# Tuning an antibody against an archaeal winged helix protein

The target was an archaeal protein containing an ArnR1-like winged helix-turn-helix domain. Its site was a mostly helical surface, with nonpolar side chains bordered by charged ones.

Target sequence: MKRRPNVLIMMELLELVIREPRGPTRLAQAANLNYQRCDEFIRMLSERGLIARDVREGHETYAATPKGVSLFMRWAEIFEELHLS

The binder was an antibody Fv, whose residues are marked HC (heavy chain) or LC (light chain) and numbered sequentially along each chain.

Starting design: VH: QVQLVQSGGEVKKPGASVKVSCKASGYAFTLFRFSWVRQAPGQGLEWMGWISADDGKTNYEQKFQGRVTMTTDTSTGTAYMELRSLTSDDTAVYYCAREFNVRVPGLSPLEFLVWGQGTTVTVSS VL: DIQLTQSPDSLAVSLGERATINCKSSQSLFDSDDQKNYLAWYQQKPGQPPKLLIYWASTRASGVPDRFSGSGSGTDFTLTISSLQAEDVAVYYCQQYLDDPWTFGGGTKVDIK

At the start, HC CDR-H1 lay against the target helix running from F72 to E80 and reached target I18 and R19, while CDR-H3 covered target T65, P66, V69 and M73. All structures and binding effects described here were computed, and none is an experimental finding. Each trial was compared with the reference, the best design up to that point.

## Trial 1

HC Y27R was paired with HC V102F. The tyrosine had rested against target F72, W75, A76 and F79, while the valine had only grazed target I18 and R19. Predicted affinity increased, and this design became the reference.

HC R27 kept target W75 and A76, HC F102 packed against target I18 and R19, and HC D54 gained a salt bridge to target R19. The ring may have filled space that valine could not, though neither mutation was tested alone.

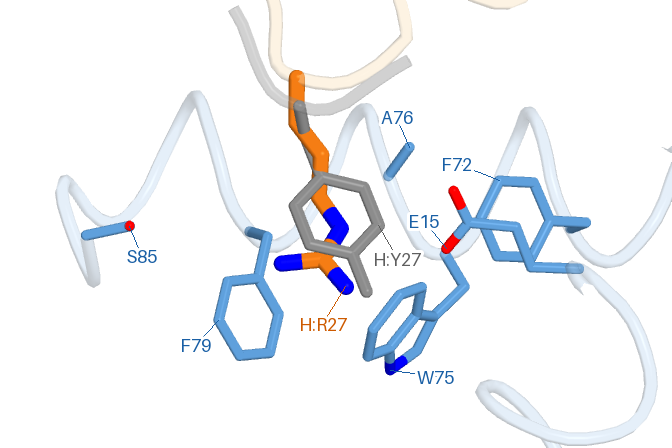
HC Y27R near target F72, W75, A76 and F79, with the old side chain gray, the new one orange and target residues blue. Each close-up shows one of several predicted models, with close polar atoms joined by dashes; the description keeps to bonds found in a majority of the models.

## Trial 2

HC F32W, F100G, F102W and G106N came together. The three phenylalanines had touched target M73, I18 and V69, and I18 and R19, respectively, and the glycine had brushed target P66. The combination was computed to be strongly unfavorable.

Both tryptophans found nonpolar partners, but HC G100 made no lasting contact. Losing that ring plausibly left a gap, although any of the four mutations could have contributed.

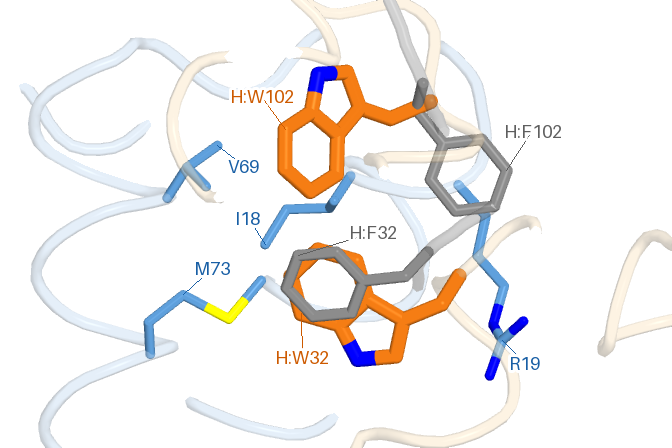
HC F102W and F32W with target I18, R19, V69 and M73.

## Trial 3

HC G26K and D54W replaced a glycine with a backbone hydrogen bond to target E80 and the aspartate paired with target R19. The variant was expected to be a weaker binder.

HC K26 only skimmed target E80 and S85. HC W54 lay against target R19, which lost its backbone hydrogen bond with HC T30 and its packing with HC L31. The new packing probably did not repay the lost polar interactions.

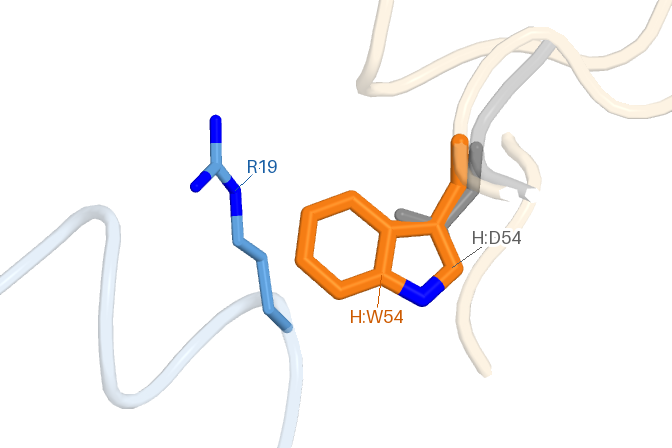
HC D54W beside target R19.

## Trial 4

HC F100Y added a hydroxyl to a ring that had sat against target I18 and V69. Predicted affinity decreased sharply.

The tyrosine contacted target V69 and M73, and HC A28 lost target M73. A hydroxyl is costly to bury without a hydrogen-bonding partner, which may explain why so small a change mattered in this nonpolar patch.

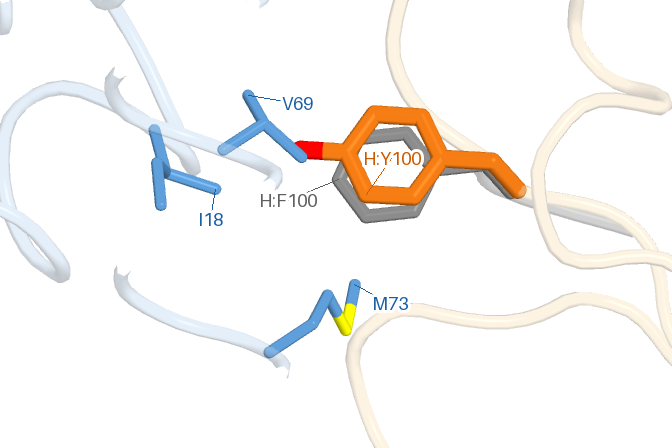
HC F100Y among target I18, V69 and M73.

## Trial 5

HC G26N and A28I altered the glycine bonded to target E80 and an alanine touching target M73. Predicted affinity was essentially unchanged, and the reference stayed.

Both contacts survived, and HC F100 also reached target M73. A bond made through the backbone need not depend on the side chain, which may be why asparagine fitted.

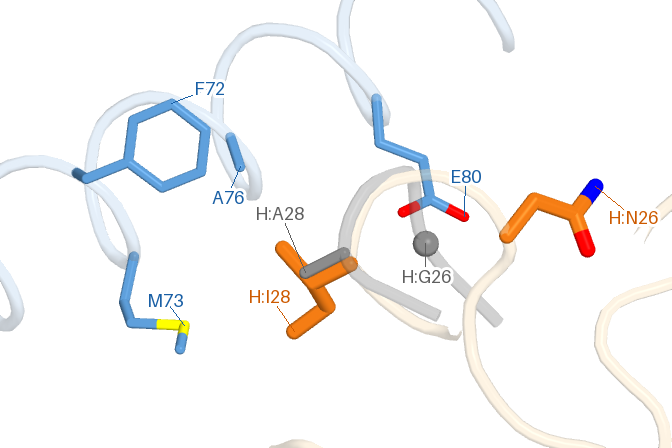
HC A28I and G26N with target F72, M73, A76 and E80.

## Trial 6

HC L31S replaced a leucine nestled against target R19 and F72. This mutation was expected to reduce affinity greatly.

The variant could not be placed reliably on the target, so its contacts were unknown. Short, polar serine presumably could not supply leucine's packing against the aromatic ring and the arginine.

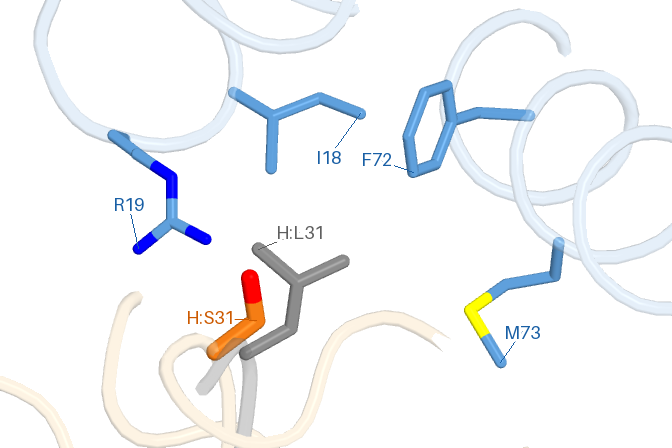
HC L31S, overlaid on the earlier design's pose, with target I18, R19, F72 and M73.

## Trial 7

HC A28T changed the alanine that lay against target M73. The mutation was computed to be favorable and was carried into the reference.

Threonine touched the same methionine. Its branched side chain may have fitted more snugly, but the contacts alone did not explain the gain.

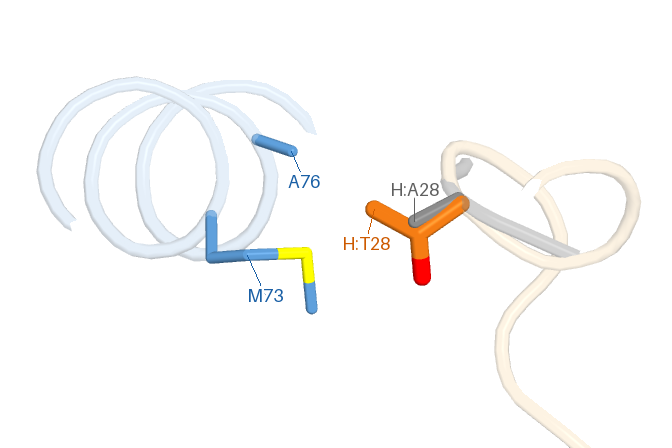
HC A28T next to target M73 and A76.

## Trial 8

HC G106M put a long side chain where glycine had made glancing contact with target P66. Predicted affinity decreased.

Methionine made no more of that contact than glycine had. The contacts offered no explanation, but glycine allows unusual backbone angles, which CDR-H3 may have needed here.

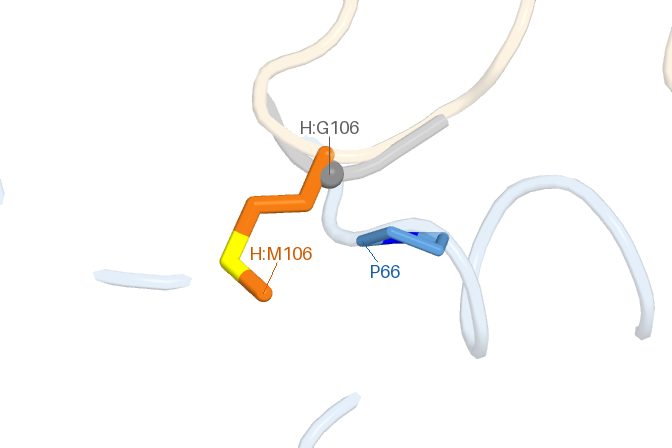
HC G106M near target P66.

## Trial 9

This trial combined HC F32M, R98Y, F102W and L107I. HC F32 had touched target M73, as had HC R98 faintly. HC F102 had met target R19, and HC L107 had covered target P66 and V69. The result was expected to be a much weaker binder.

No dependable bound structure emerged. Reshaping several packing residues at once may have spoiled the fit.

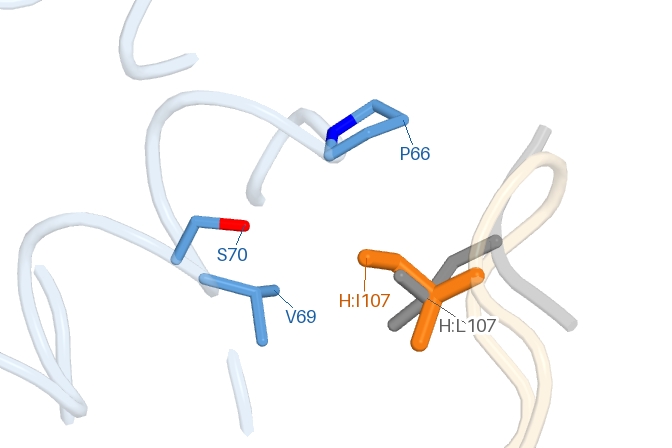
HC L107I with target P66, V69 and S70.

## Trial 10

HC G26H and F112G were joined by LC Y38R and D100S. HC G26 had bonded to target E80, and HC F112 had leaned on target V69 and M73. Neither LC residue had made steady contact. Together they were expected to enhance affinity, and all four entered the reference.

HC H26 kept the backbone bond to target E80, and HC R27 added another. HC G112 and both LC residues had no persistent target partner. HC F100 traded target I18 for M73, while HC D54 and F102 let go of target R19. Removing a ring may have let the loops settle differently, but no single mutation could be credited.

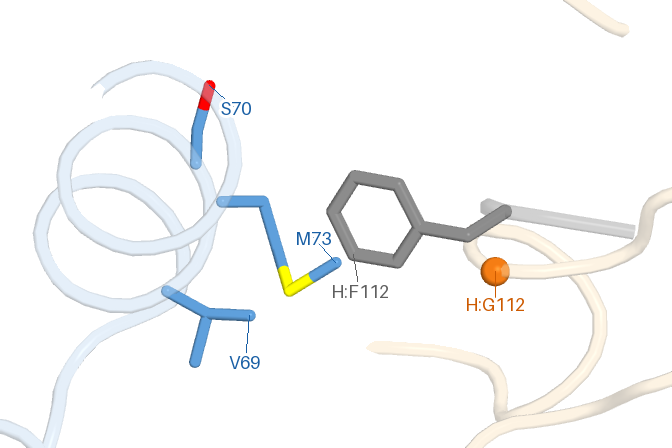
HC F112G with target V69, S70 and M73.

## Trial 11

HC D54E lengthened an aspartate that by then had no stable target contact. The change was computed to be about neutral and was not kept.

Glutamate only brushed target R19, so its extra reach apparently fell short of a useful salt bridge.

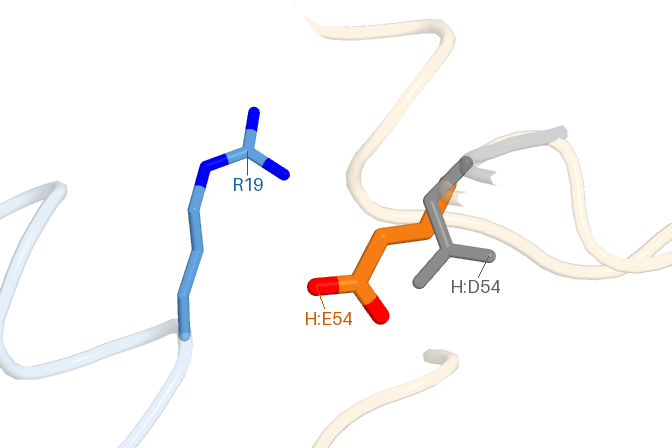
HC D54E near target R19.

## Trial 12

HC T30V, F100Y, F102D and L107V were introduced together. The threonine had hydrogen-bonded to target R19. The other three had surrounded target V69, also touching target M73, I18 and P66, respectively. A large decrease in predicted affinity followed.

The binding geometry was uncertain. HC F100Y had already been unfavorable alone, and losing the threonine hydroxyl or placing a charge on a nonpolar surface could have added to the cost.

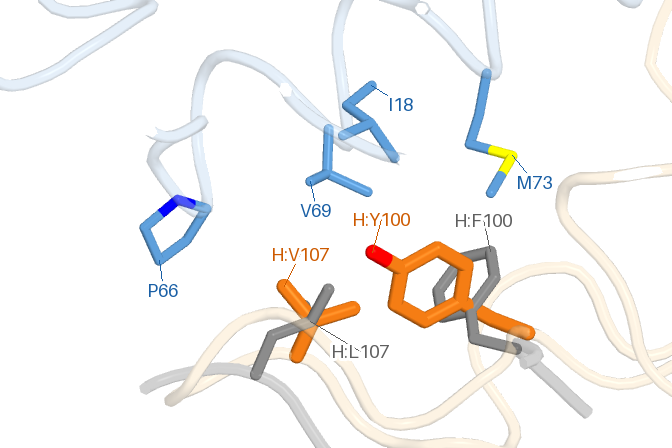
HC F100Y and L107V with target I18, P66, V69 and M73.

## Trial 13

The mutations were HC F32L, F100M, V104P and L107A. Both phenylalanines had contacted target M73, and HC F100 also target V69. The valine had spanned target A64, T65, P66 and V69, sharing the last two with the leucine. This set was computed to be highly unfavorable.

No trustworthy complex was obtained. Likely causes included reduced nonpolar coverage and proline's restriction of the loop backbone.

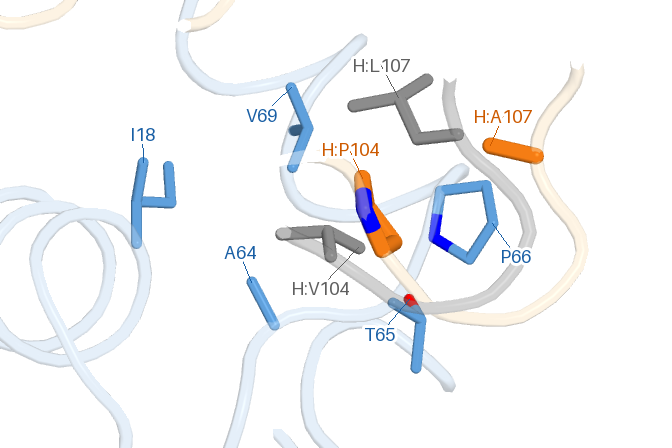
HC V104P and L107A with target A64, T65, P66 and V69.

## Trial 14

HC L31V, F32G, F102M and L107F changed both contacting loops. In CDR-H1, the old residues had covered target R19, F72 and M73, and in CDR-H3, target I18, P66 and V69. Predicted affinity decreased steeply.

The new contacts could not be assigned with confidence. Shrinking two adjacent CDR-H1 side chains may have hollowed the interface, although the four effects could not be separated.

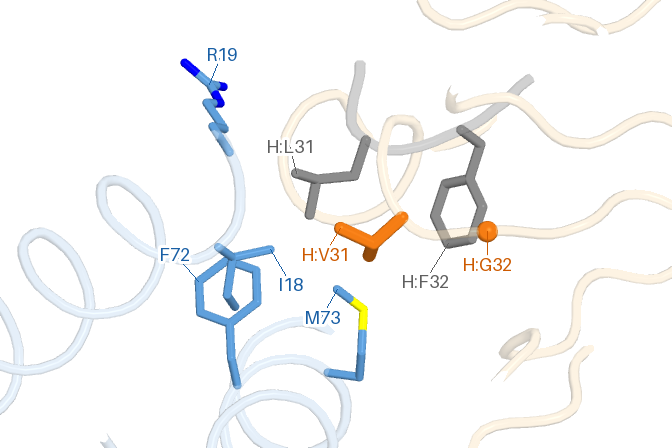
HC L31V and F32G with target I18, R19, F72 and M73.

## Trial 15

HC R27Y, T28Y, T30H and L31F all lay in CDR-H1. In the reference, HC R27 formed a salt bridge with target E15, packed against target W75 and A76, and had a backbone bond to target E80. HC T28 touched target M73, HC T30 bonded to target R19, and HC L31 met target R19 and F72. The variant was expected to be a far weaker binder.

HC F31 spread across target E15, I18, R19, F72 and M73, and HC H30 hydrogen-bonded to target E15 and R19. However, the salt bridge to target E15 vanished, and HC F32 lost target M73. Four new rings may have crowded the loop despite their broad contact.

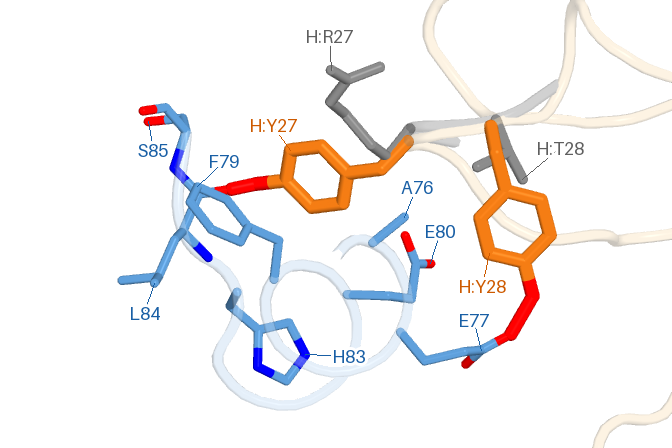
HC R27Y and T28Y with target A76, E77, F79 and E80.

## Trial 16

HC R27K and F32L replaced the arginine paired with target E15 and the ring resting on target M73. The pair was expected to reduce affinity.

Lysine lay along target W75, A76, F79 and E80 and kept the backbone bond, but formed no salt bridge to target E15. Leucine made no steady contact. Either loss could have mattered, and keeping the charge or nonpolar character evidently did not preserve the geometry.

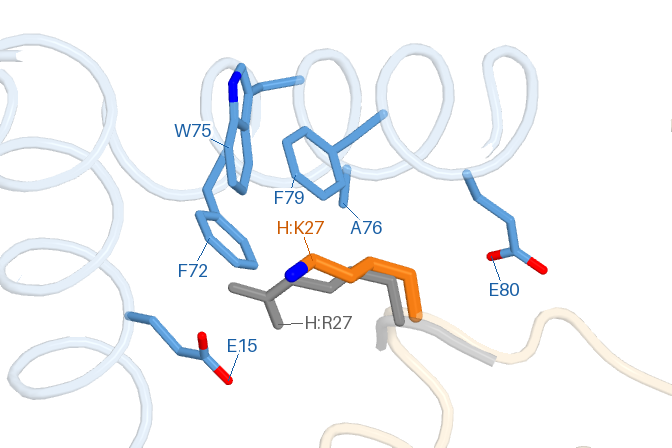
HC R27K with target E15, W75, A76, F79 and E80.

## Trial 17

HC R27D and G106R reversed the charge facing target E15 and replaced the glycine at the edge of target P66. They were computed to be very unfavorable.

The bound arrangement could not be modelled reliably. Aspartate was plausibly repelled by target E15 and E80, and losing the glycine may have strained CDR-H3.

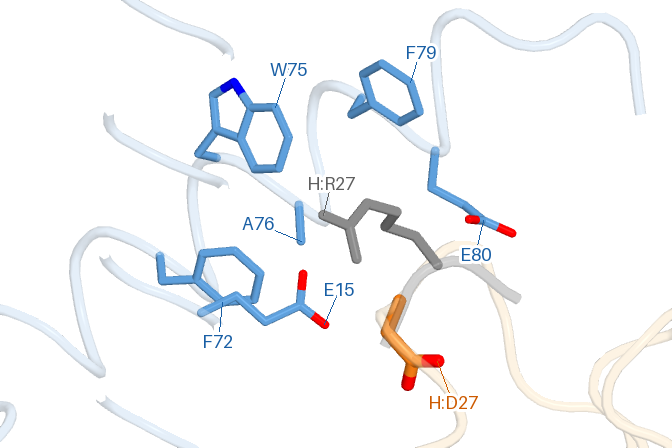
HC R27D, overlaid on the earlier design's pose, with target E15, W75, A76 and E80.

## What the target wanted from a binder

The best design came from trial 10, with predicted affinity far above that of the start and a confidently modelled interface. It carried HC G26H, Y27R, A28T, V102F and F112G, plus LC Y38R and D100S.

Final design: VH: QVQLVQSGGEVKKPGASVKVSCKASHRTFTLFRFSWVRQAPGQGLEWMGWISADDGKTNYEQKFQGRVTMTTDTSTGTAYMELRSLTSDDTAVYYCAREFNFRVPGLSPLEGLVWGQGTTVTVSS VL: DIQLTQSPDSLAVSLGERATINCKSSQSLFDSDDQKNRLAWYQQKPGQPPKLLIYWASTRASGVPDRFSGSGSGTDFTLTISSLQAEDVAVYYCQQYLDSPWTFGGGTKVDIK

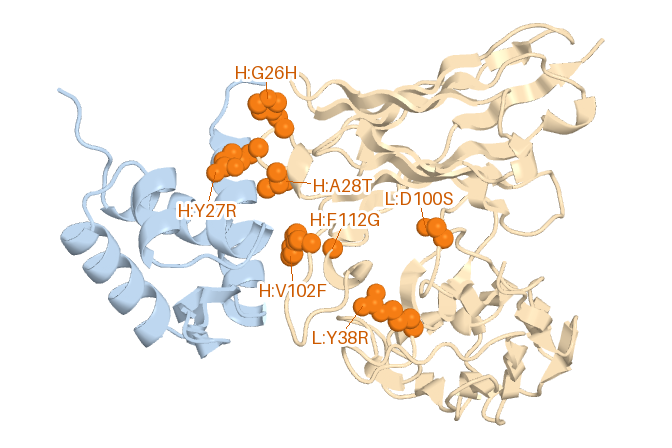
The final complex, with the target pale blue, the binder pale orange and side chains changed from the start as orange spheres.

The predictions favored a nonpolar core supplied by the HC. Phenylalanines at HC 32, 100 and 102 covered target M73, V69 and I18, HC L31 met target R19 and F72, and the aliphatic HC V104 and L107 covered target P66 and V69. The clearest evidence concerned HC L31 and F100, where single polar substitutions were strongly unfavorable.

Around that core, they favored arginine at HC 27 facing target E15, threonine at HC 28 against target M73, and retention of the hydrogen bonds from HC T30 to target R19 and from the HC 26 and 27 backbone to target E80. HC 54 accepted either acidic residue, while HC 106 was best left as glycine. The predictions argued against polar groups in the core, shrinking several packing residues together, filling CDR-H1 with rings and, more tentatively, a negative charge at HC 27.